A β-sheet face that mixes hydrophobic side chains with polar and charged ones poses an awkward problem: a binder has to cover the greasy patches without burying their polar neighbours unpaired. Here that surface belonged to a bacterial DUF1934 domain-containing protein, and the binder was a helical minibinder of 71 residues.

Target sequence: MKKIPVMLTIRGEQHYRGQEPDMVELMTEGELEETPEGWRICYLESDLTGLEGATTTFDIRPGYVVLSRTGAVQSQMVFQEGVRHESLYQLDIGALMVCVCARKIHVNLGPLGGNLDVFYSIEVEQTMAGTVRYQIAVRPV

Starting binder: GKLRVNFGGFYSEKEQIFIAAAVAAQILLEENENEDHEEEKEELAEEAEEAVENGDLDGAYEVIKRLKALQ

The two are predicted to dock like this:
């Protein structure tokens, strides 16, 4: 499967409880690749996002998305529609229970691009802190 | 007070967890109905605001743990 160059429009909307909603939007170049299970979107982060030196990868299939960062930052977030993902976030002084629950994952991707839409909630220590909506529009260069 | 969310905070796991923890601490403070520890709750409210101002995840963690102990 070939990687094709694409232009990505990435929009993040977040609404933490007791806070005003916030929206961030950026456009950046990246790559779209068909995989055996679905799609992969990949792009290089910049200092505009505070993640310069990291490569961000979305591995996408119906109802299931993995957001990975490699390079200057190492992280992974798993979004699975209707499934709560609990983890312990380690600190020097203890651990926080963090839960991510994907409420909706919409994938409309093809060989010439399309859209990915992920809506999820974040809980810390069983307290719902807020919601995030992550939208990616993919267009061939 | 308001939590500041910058462009980078949305995309980093560590920063998302910090903001979520700070918000959770503020929510637990607002919802705590324990009347016997008002002085400690006032101290925890100050510590939560300080943790937010300084980007201090350890501070937010300590506030959450102490508030849960007051439940």
């Amino acid at each position: 499967m070939k990687k094709i160059p694409v232009m990505l429009t990435i929009r993040g909307e977040q609404h933490y409880r007791g806070q005003e909603p916030d929206m961030v939007e950026l456009m950046t170049e990246g790559e779209l690749e068909e995989t055996p299970e679905g799609w992969r979107i990949c792009y290089l982060e910049s200092d505009l996002t505070g993640l310069e030196g990291a490569t961000t990868t979305f591995d996408i299939r119906p109802g299931y998305v993995v957001l990975s960062r490699t390079g200057a930052v190492q992280s992974q977030m798993v979004f699975q529609e209707g499934v709560r993902h609990e983890s312990l976030y380690q600190l020097d002084i203890g651990a926080l229970m963090v839960c991510v629950c994907a409420r909706k994952i919409h994938v409309n991707l093809g060989p010439l691009g399309g859209n990915l839409d992920v809506f999820y909630s974040i809980e810390v220590e069983q307290t719902m802190a807020g919601t995030v909506r992550y939208q990616i529009a993919v267009r061939p260069v | 007070g308001k939590l500041r969310v910058n462009f980078g905070g949305f995309y980093s796991e560590k920063e998302q967890i910090f903001i979520a923890a700070a918000v959770a601490a503020q929510i637990l403070l607002e919802e705590n109905e324990n009347e016997d520890h008002e002085e400690e709750k006032e101290e925890l409210a100050e510590e939560a605001e300080e943790a937010v101002e300084n980007g201090d995840l350890d501070g937010a963690y300590e506030v959450i743990k102490r508030l849960k102990a007051l439940q």

All structures and effects described here came from computation, and none was measured in the lab. Each step altered the parent, meaning the best design up to that point.

At the outset, the binder's N-terminal loop lay across the target strands bearing Gln14, Val24 and Leu26. Helix 1 ran past target Tyr89, Val124 and Tyr16, while helix 3 met the target segment from Leu91 to Leu96.

The first step, Phe7Lys+Gly8Ala in the binder loop, was predicted to improve binding. The phenyl ring had rested against target Val24, Leu26, Leu48 and Thr49, of which lysine kept only Val24, and the new alanine merely grazed target Leu48 to Gly50. Elsewhere, binder Tyr11 gained target Val24 and binder Glu13 gained target Met77. The loop may have settled better without the ring, though neither replacement could be credited alone. Both were carried forward.

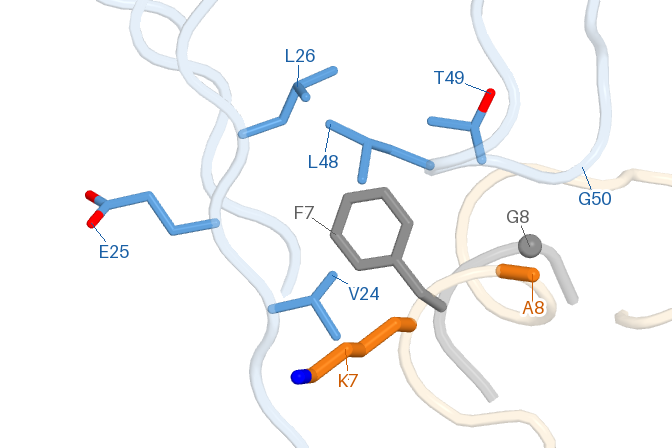
Phe7Lys+Gly8Ala near target Val24, Leu26, Leu48 and Thr49, with old side chains in gray, new ones in orange and target residues in blue. The close-ups each come from a single predicted structure, whose polar contacts are dashed; the text counts only contacts that most of the models share.

Tyr11Phe+Ile19Val was predicted to be harmless, and the parent stayed. Without its hydroxyl, the loop's ring lost its hydrogen bond and packing with target Ile10 but still lay against Val24, Thr49 and Tyr134. In helix 1, the smaller valine reached target Tyr16 as isoleucine had.

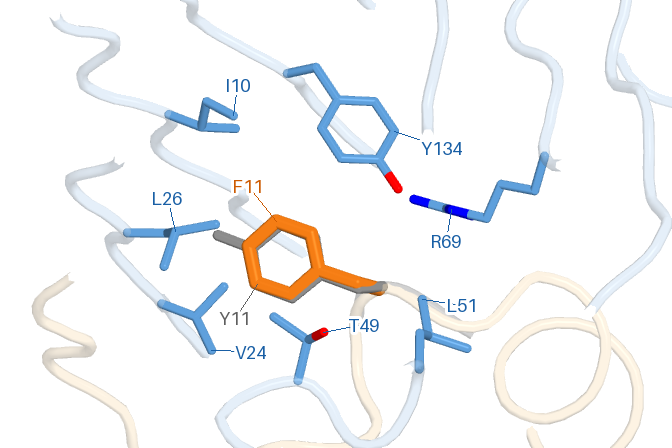
Tyr11Phe among target Ile10, Val24, Thr49, Arg69 and Tyr134.

Lys7Leu+Lys14Ile brought a predicted loss and was dropped. Although more hydrophobic, leucine did not hold the loop's contact with target Val24, and position 14 in helix 1 only brushed target Tyr89 with either residue. Two charges had apparently been traded for nonpolar surface that found little to cover.

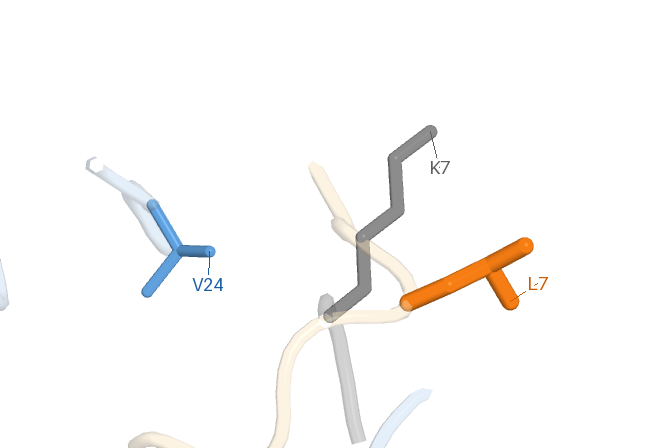
Lys7Leu shown with target Val24.

Glu13Met+Val23Trp, both in helix 1, was predicted to impair binding. Methionine simply kept glutamate's contact with target Met77. Val23 had sat against target Tyr16 and Ala129, whereas tryptophan left Ala129 and reached Arg17 and Gln19, which suggested that the indole was too large for the valine's niche.

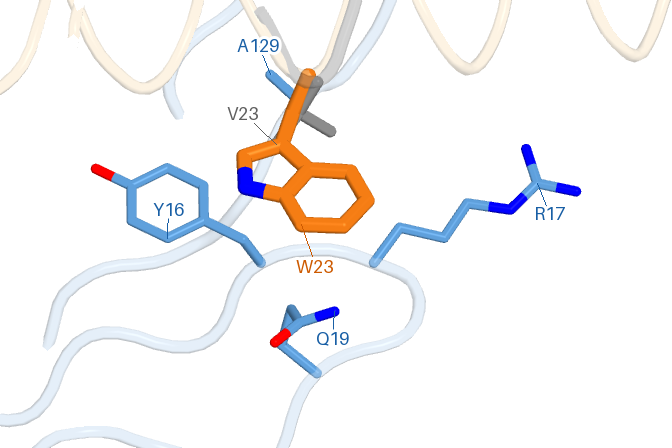
Val23Trp beside target Tyr16, Arg17, Gln19 and Ala129.

With Ile17Tyr+Val23Phe, the predicted loss was large. Tyrosine retained the isoleucine's target partners, Tyr89 and Val98, while phenylalanine exchanged target Ala129 for Gln19. The binder shifted on the target and its loop contacts rearranged, plausibly because helix 1 could not seat two rings where compact, branched side chains had been.

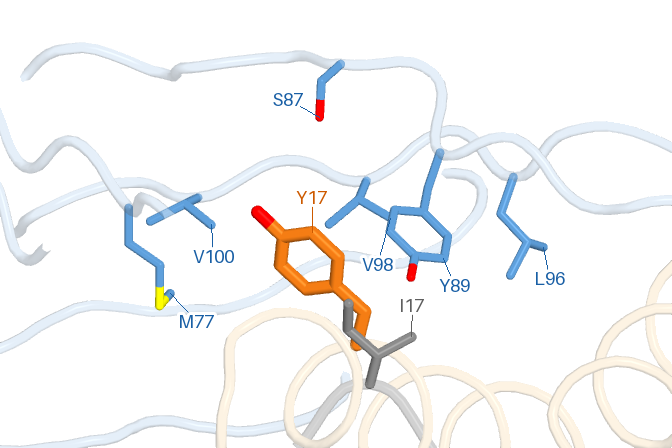
Ile17Tyr with target Met77, Tyr89, Leu96 and Val98.

Asn6Pro+Glu33Gln gave a predicted gain and became the parent. The contacts did not explain it: the binder lost the hydrogen bond from Asn6 to target Asp22 and a salt bridge from Lys68 to target Glu125, and neither new loop residue touched the target steadily. Proline restricts the backbone and may have stiffened the loop usefully, but it was not introduced alone.

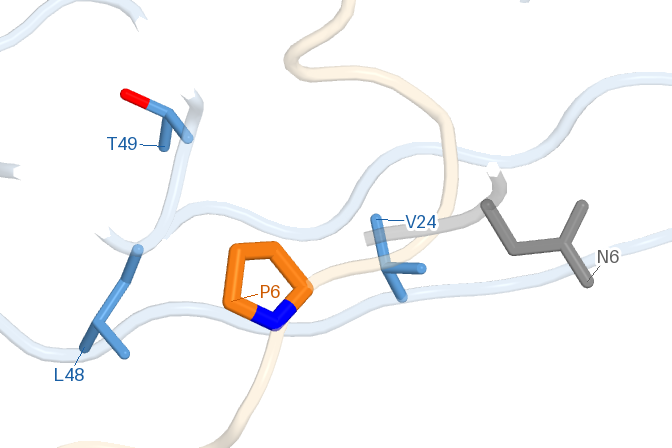
Asn6Pro with target Val24, Leu48 and Thr49, the old binder superimposed on the new pose.

Gly9Gln+Lys65Ala was predicted to be harmful. Alanine removed a salt bridge between helix 3 and target Glu125; binder Lys68 took it over but gave up its hydrogen bond to that residue's backbone. In the loop, a faint contact with target Gln14 became equally faint ones with Thr49 and Gly50. Either the lost charge or the loss of glycine's flexibility could have been responsible.

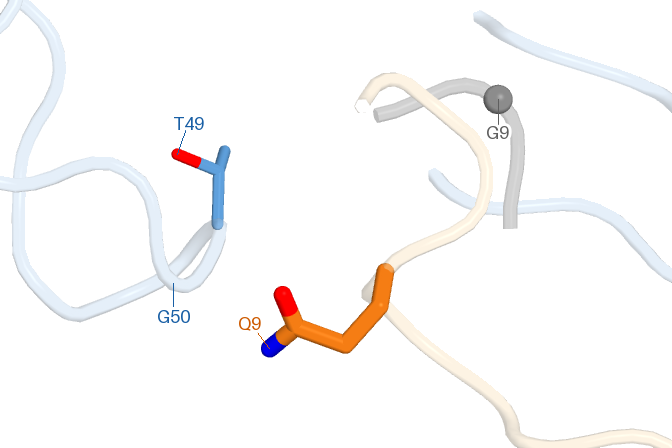
Gly9Gln near target Thr49 and Gly50, with the old binder overlaid on the new pose.

Ile17Leu+Leu28Phe in helix 1 was predicted to impair binding severely. In the parent, Ile17 had pressed against target Tyr89 and Val98, and Leu28 had skimmed target Thr127. The variant could not be placed reliably on the target, so there were no new contacts to show which replacement was at fault.

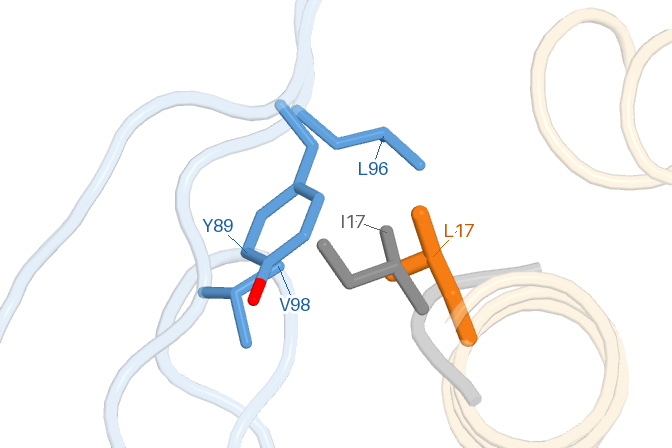
Ile17Leu with target Tyr89, Leu96 and Val98.

A predicted loss followed from Pro6Val+Phe10Met in the loop. Valine acquired a contact with target Val24, which methionine also touched, as phenylalanine had. Farther off, binder Lys65 lost its salt bridge to target Glu125. The added contact seemed not to make up for giving away a rigid proline and a flat aromatic ring.

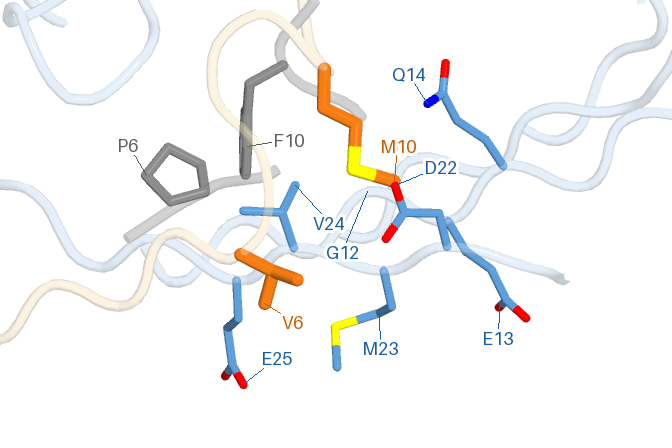
Pro6Val+Phe10Met over target Gly12, Gln14, Asp22 and Val24.

Phe10Leu+Leu57Arg was predicted to be very harmful. Loop residue 10 moved from target Val24 to Gly12. In helix 3, Leu57 had covered target Tyr89 and Leu91, but arginine found no lasting partner, and binder Tyr61 slipped off target Gly94 and Ala95. A charge probably suited that hydrophobic patch poorly, although the missing ring may also have mattered.

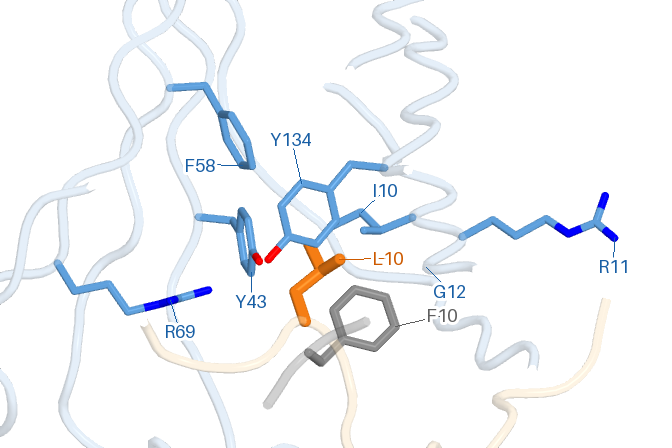
Phe10Leu among target Ile10, Gly12, Arg69 and Tyr134.

Val5Ile+Ile27Val was predicted to be helpful, and both replacements were kept. The longer side chain at loop position 5 reached target Gln19, where the parent's valine had made no stable contact. In helix 1, Val27 preserved the packing against target Arg17 and Thr127. The new loop contact was a plausible source of the gain, but it was not isolated.

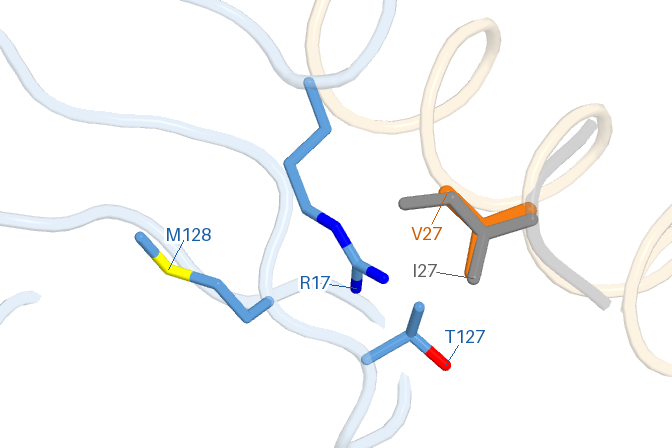
Ile27Val next to target Arg17, Thr127 and Met128.

Lys7Asn+Gly9Trp produced a large predicted loss. Loop position 7 stayed at the fringe of the interface, near target Asp22. Gly9, however, had made a backbone hydrogen bond to target Gln14, which gave way to tryptophan lying on target Gly12, and binder Phe10 lost target Tyr134. As with glutamine earlier, a side chain at position 9 may have disturbed the loop's fit against the sheet.

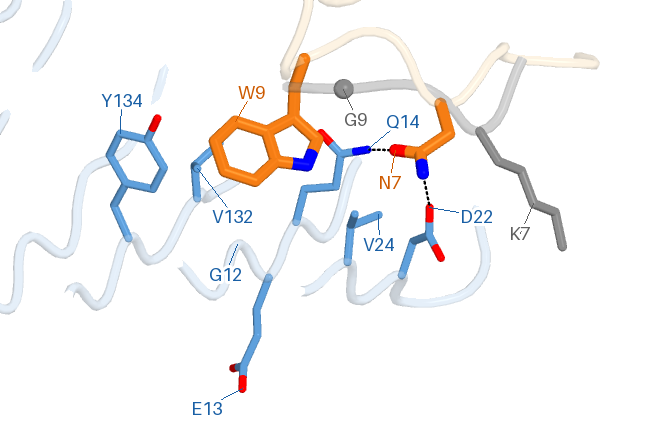
Lys7Asn+Gly9Trp with target Gly12, Gln14, Asp22, Val24 and Tyr134.

Tyr11Phe+Glu62Ile left predicted binding about the same and was not adopted. Tyr11 had no steady partner in this parent, whereas phenylalanine met target Ile10 and Tyr134 and made a backbone hydrogen bond to Arg69, to no evident benefit. In helix 3, isoleucine leaned on target Ile93 as glutamate had.

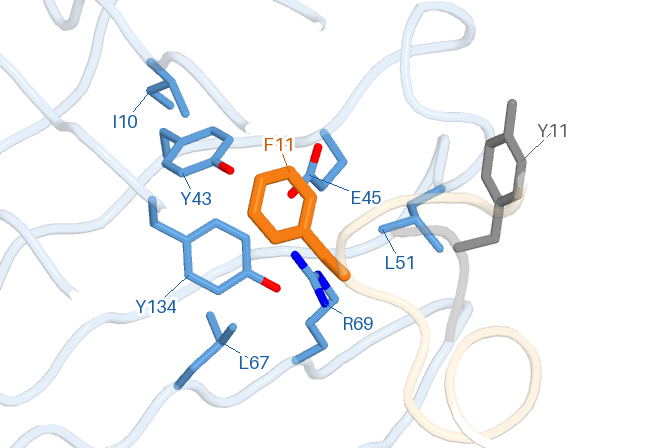
Tyr11Phe with target Ile10, Arg69 and Tyr134, the old binder laid over the new pose.

Leu57Met+Ala60Leu in helix 3 was predicted to improve binding, and this pair joined the parent. Methionine stayed on target Tyr89 and Leu91, offering the nonpolar surface that arginine had lacked. Position 60 had no steady target contact before or after, so any contribution was presumably indirect, perhaps through the binder's own packing. Binder Tyr11 also gained target Val24, and binder Lys68 settled against target Glu125.

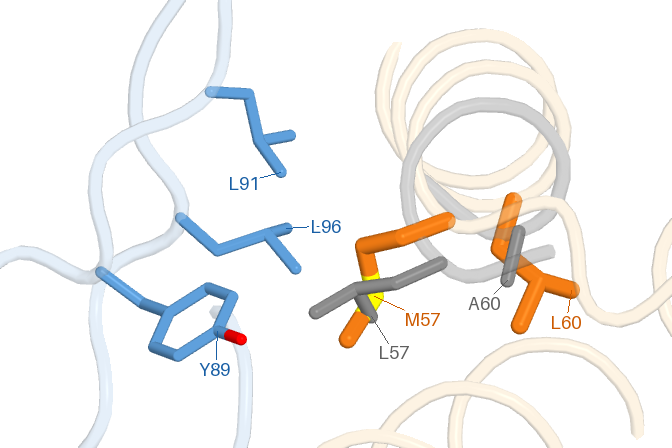
Leu57Met+Ala60Leu near target Tyr89, Leu91 and Leu96.

Tyr11Phe+Ala45Phe was predicted to be neutral, leaving the parent in place. The loop residue kept target Val24, Leu26 and Thr49 and its backbone hydrogen bond to Arg69, and it added Ile10, so the hydroxyl again looked dispensable. Position 45 in helix 2 remained out of the interface.

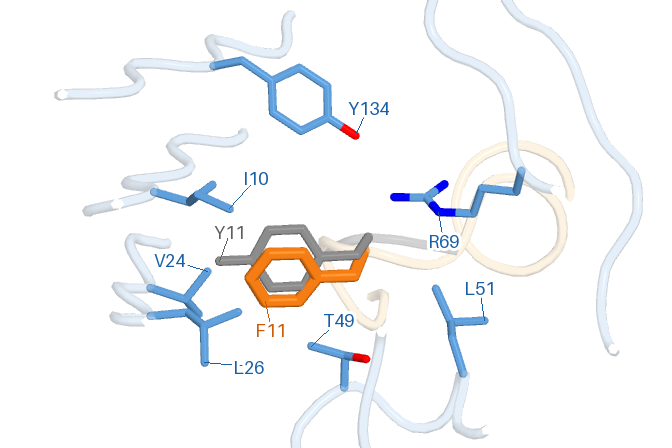
Tyr11Phe surrounded by target Ile10, Val24, Leu26, Thr49 and Arg69.

Neither gain nor loss was predicted for Ala24Lys+Leu28Gln in helix 1, and it was not kept. Lysine retained alanine's contacts with target Val124 and Thr127 and added hydrogen bonds to Thr127 and the Glu125 backbone, while glutamine lost leucine's slight touch on Thr127. Binder Val23, Val27 and Glu31 all let go of target Arg17, which may have offset the new bonds.

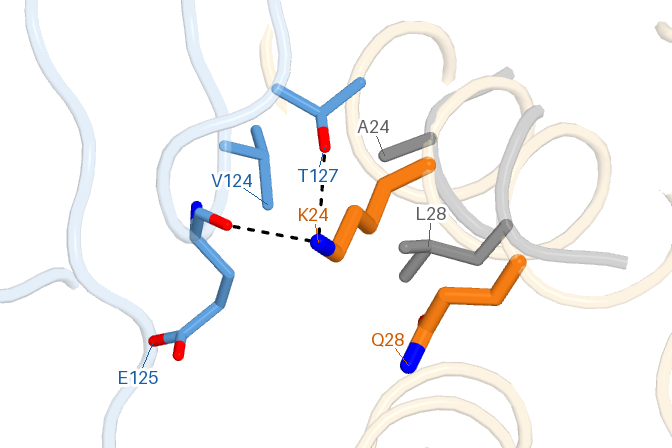
Ala24Lys+Leu28Gln alongside target Val124, Glu125 and Thr127.

Lys14Glu+Ile19Val, also in helix 1, was predicted to be harmless but did not displace the parent. Position 14 hardly reached target Tyr89 with either charge, which probably explained why the reversal was tolerated. Valine once more maintained the contact with target Tyr16.

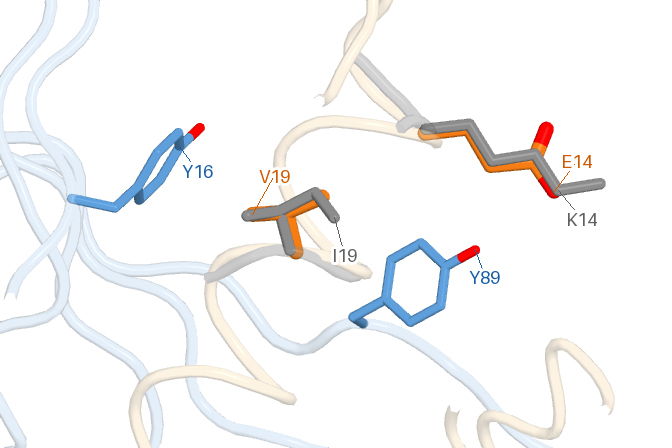
Lys14Glu+Ile19Val with target Tyr16 and Tyr89.

For Ala21Val+Val23Glu in the same helix, a steep loss was predicted. Val21 made fuller contact with target Leu96 and Val124 than alanine had. Glu23 stayed against target Tyr16 and Ala129 but left Arg17 and hydrogen-bonded to Gln19, which binder Ile5 no longer touched. Partly burying a carboxylate may have cost more than that bond repaid, though crowding at position 21 was also possible.

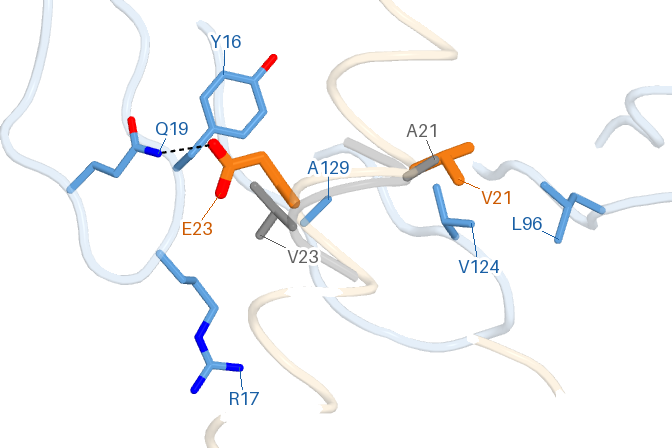
Ala21Val+Val23Glu among target Tyr16, Arg17, Gln19, Leu96, Val124 and Ala129.

Tyr11Phe+Glu62Ile, repeated on the newer parent, again made no appreciable difference to predicted binding. The ring moved from target Val24, Leu26 and Thr49 to Arg11, Gly12 and Tyr134 while the backbone hydrogen bond to Arg69 held, hinting that the loop had several comparable arrangements. Binder position 62 remained on target Ile93, and the parent was retained.

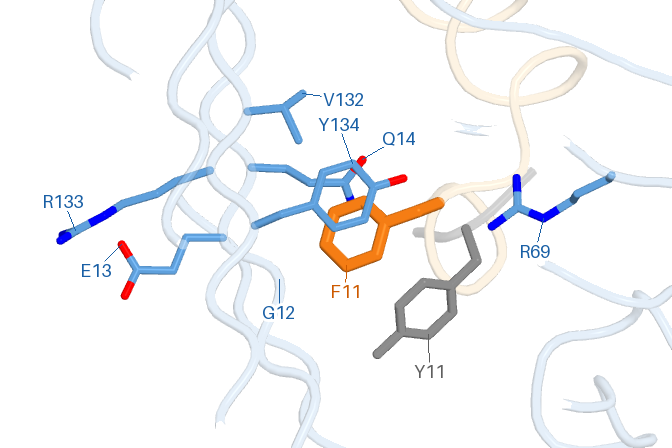
Tyr11Phe near target Gly12, Arg69, Val132 and Tyr134.

The best design overall therefore carried Val5Ile+Asn6Pro+Phe7Lys+Gly8Ala+Ile27Val+Glu33Gln+Leu57Met+Ala60Leu. It was predicted to bind far better than the starting binder, and its interface was modelled with confidence.

Final binder: GKLRIPKAGFYSEKEQIFIAAAVAAQVLLEENQNEDHEEEKEELAEEAEEAVENGDMDGLYEVIKRLKALQ

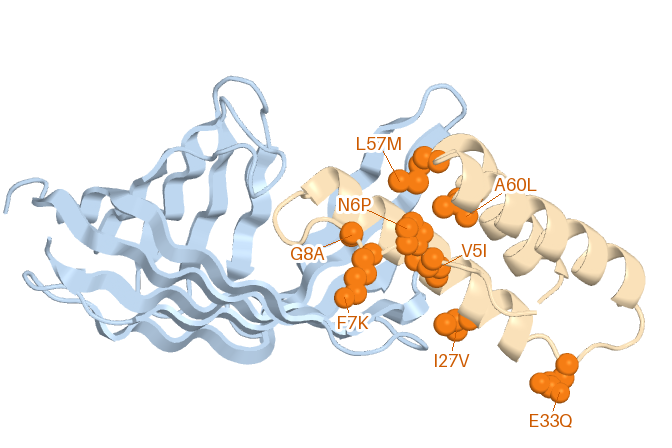
The whole final complex, with the target in pale blue, the binder in pale orange and side chains that differ from the start as orange spheres.

Because replacements came in pairs, the preferences at single positions remained inferences. In the binder loop, the predictions favored Phe10 spread over target Gly12, Gln14, Val24, Val132 and Tyr134, beside either tyrosine or phenylalanine at 11 with its backbone bonded to target Arg69. Leading into those rings, they favored Ile5, Pro6, Lys7, Ala8 and a glycine at 9.

Along helix 1, they favored compact, branched hydrophobic residues: Ile17 on target Tyr89 and Val98, Val23 on target Tyr16 and Ala129, and valine or isoleucine at 19 and 27. Helix 3 did best with Met57 on target Tyr89 and Leu91, accompanied by Leu60, and with Lys65 paired to target Glu125. Binder Tyr61 on target Leu91 and Ile93 to Leu96, Gln16 bonded to target Tyr120, and Glu31 paired with target Arg17 also carried the modelled interface, although they were never varied.

The changes to avoid, by these predictions, were a ring or a carboxylate at binder position 23, arginine at 57, a large side chain at 9, and giving up Phe10 or Ile17. Added bulk or an extra hydrogen bond was no guarantee of a predicted gain on this sheet.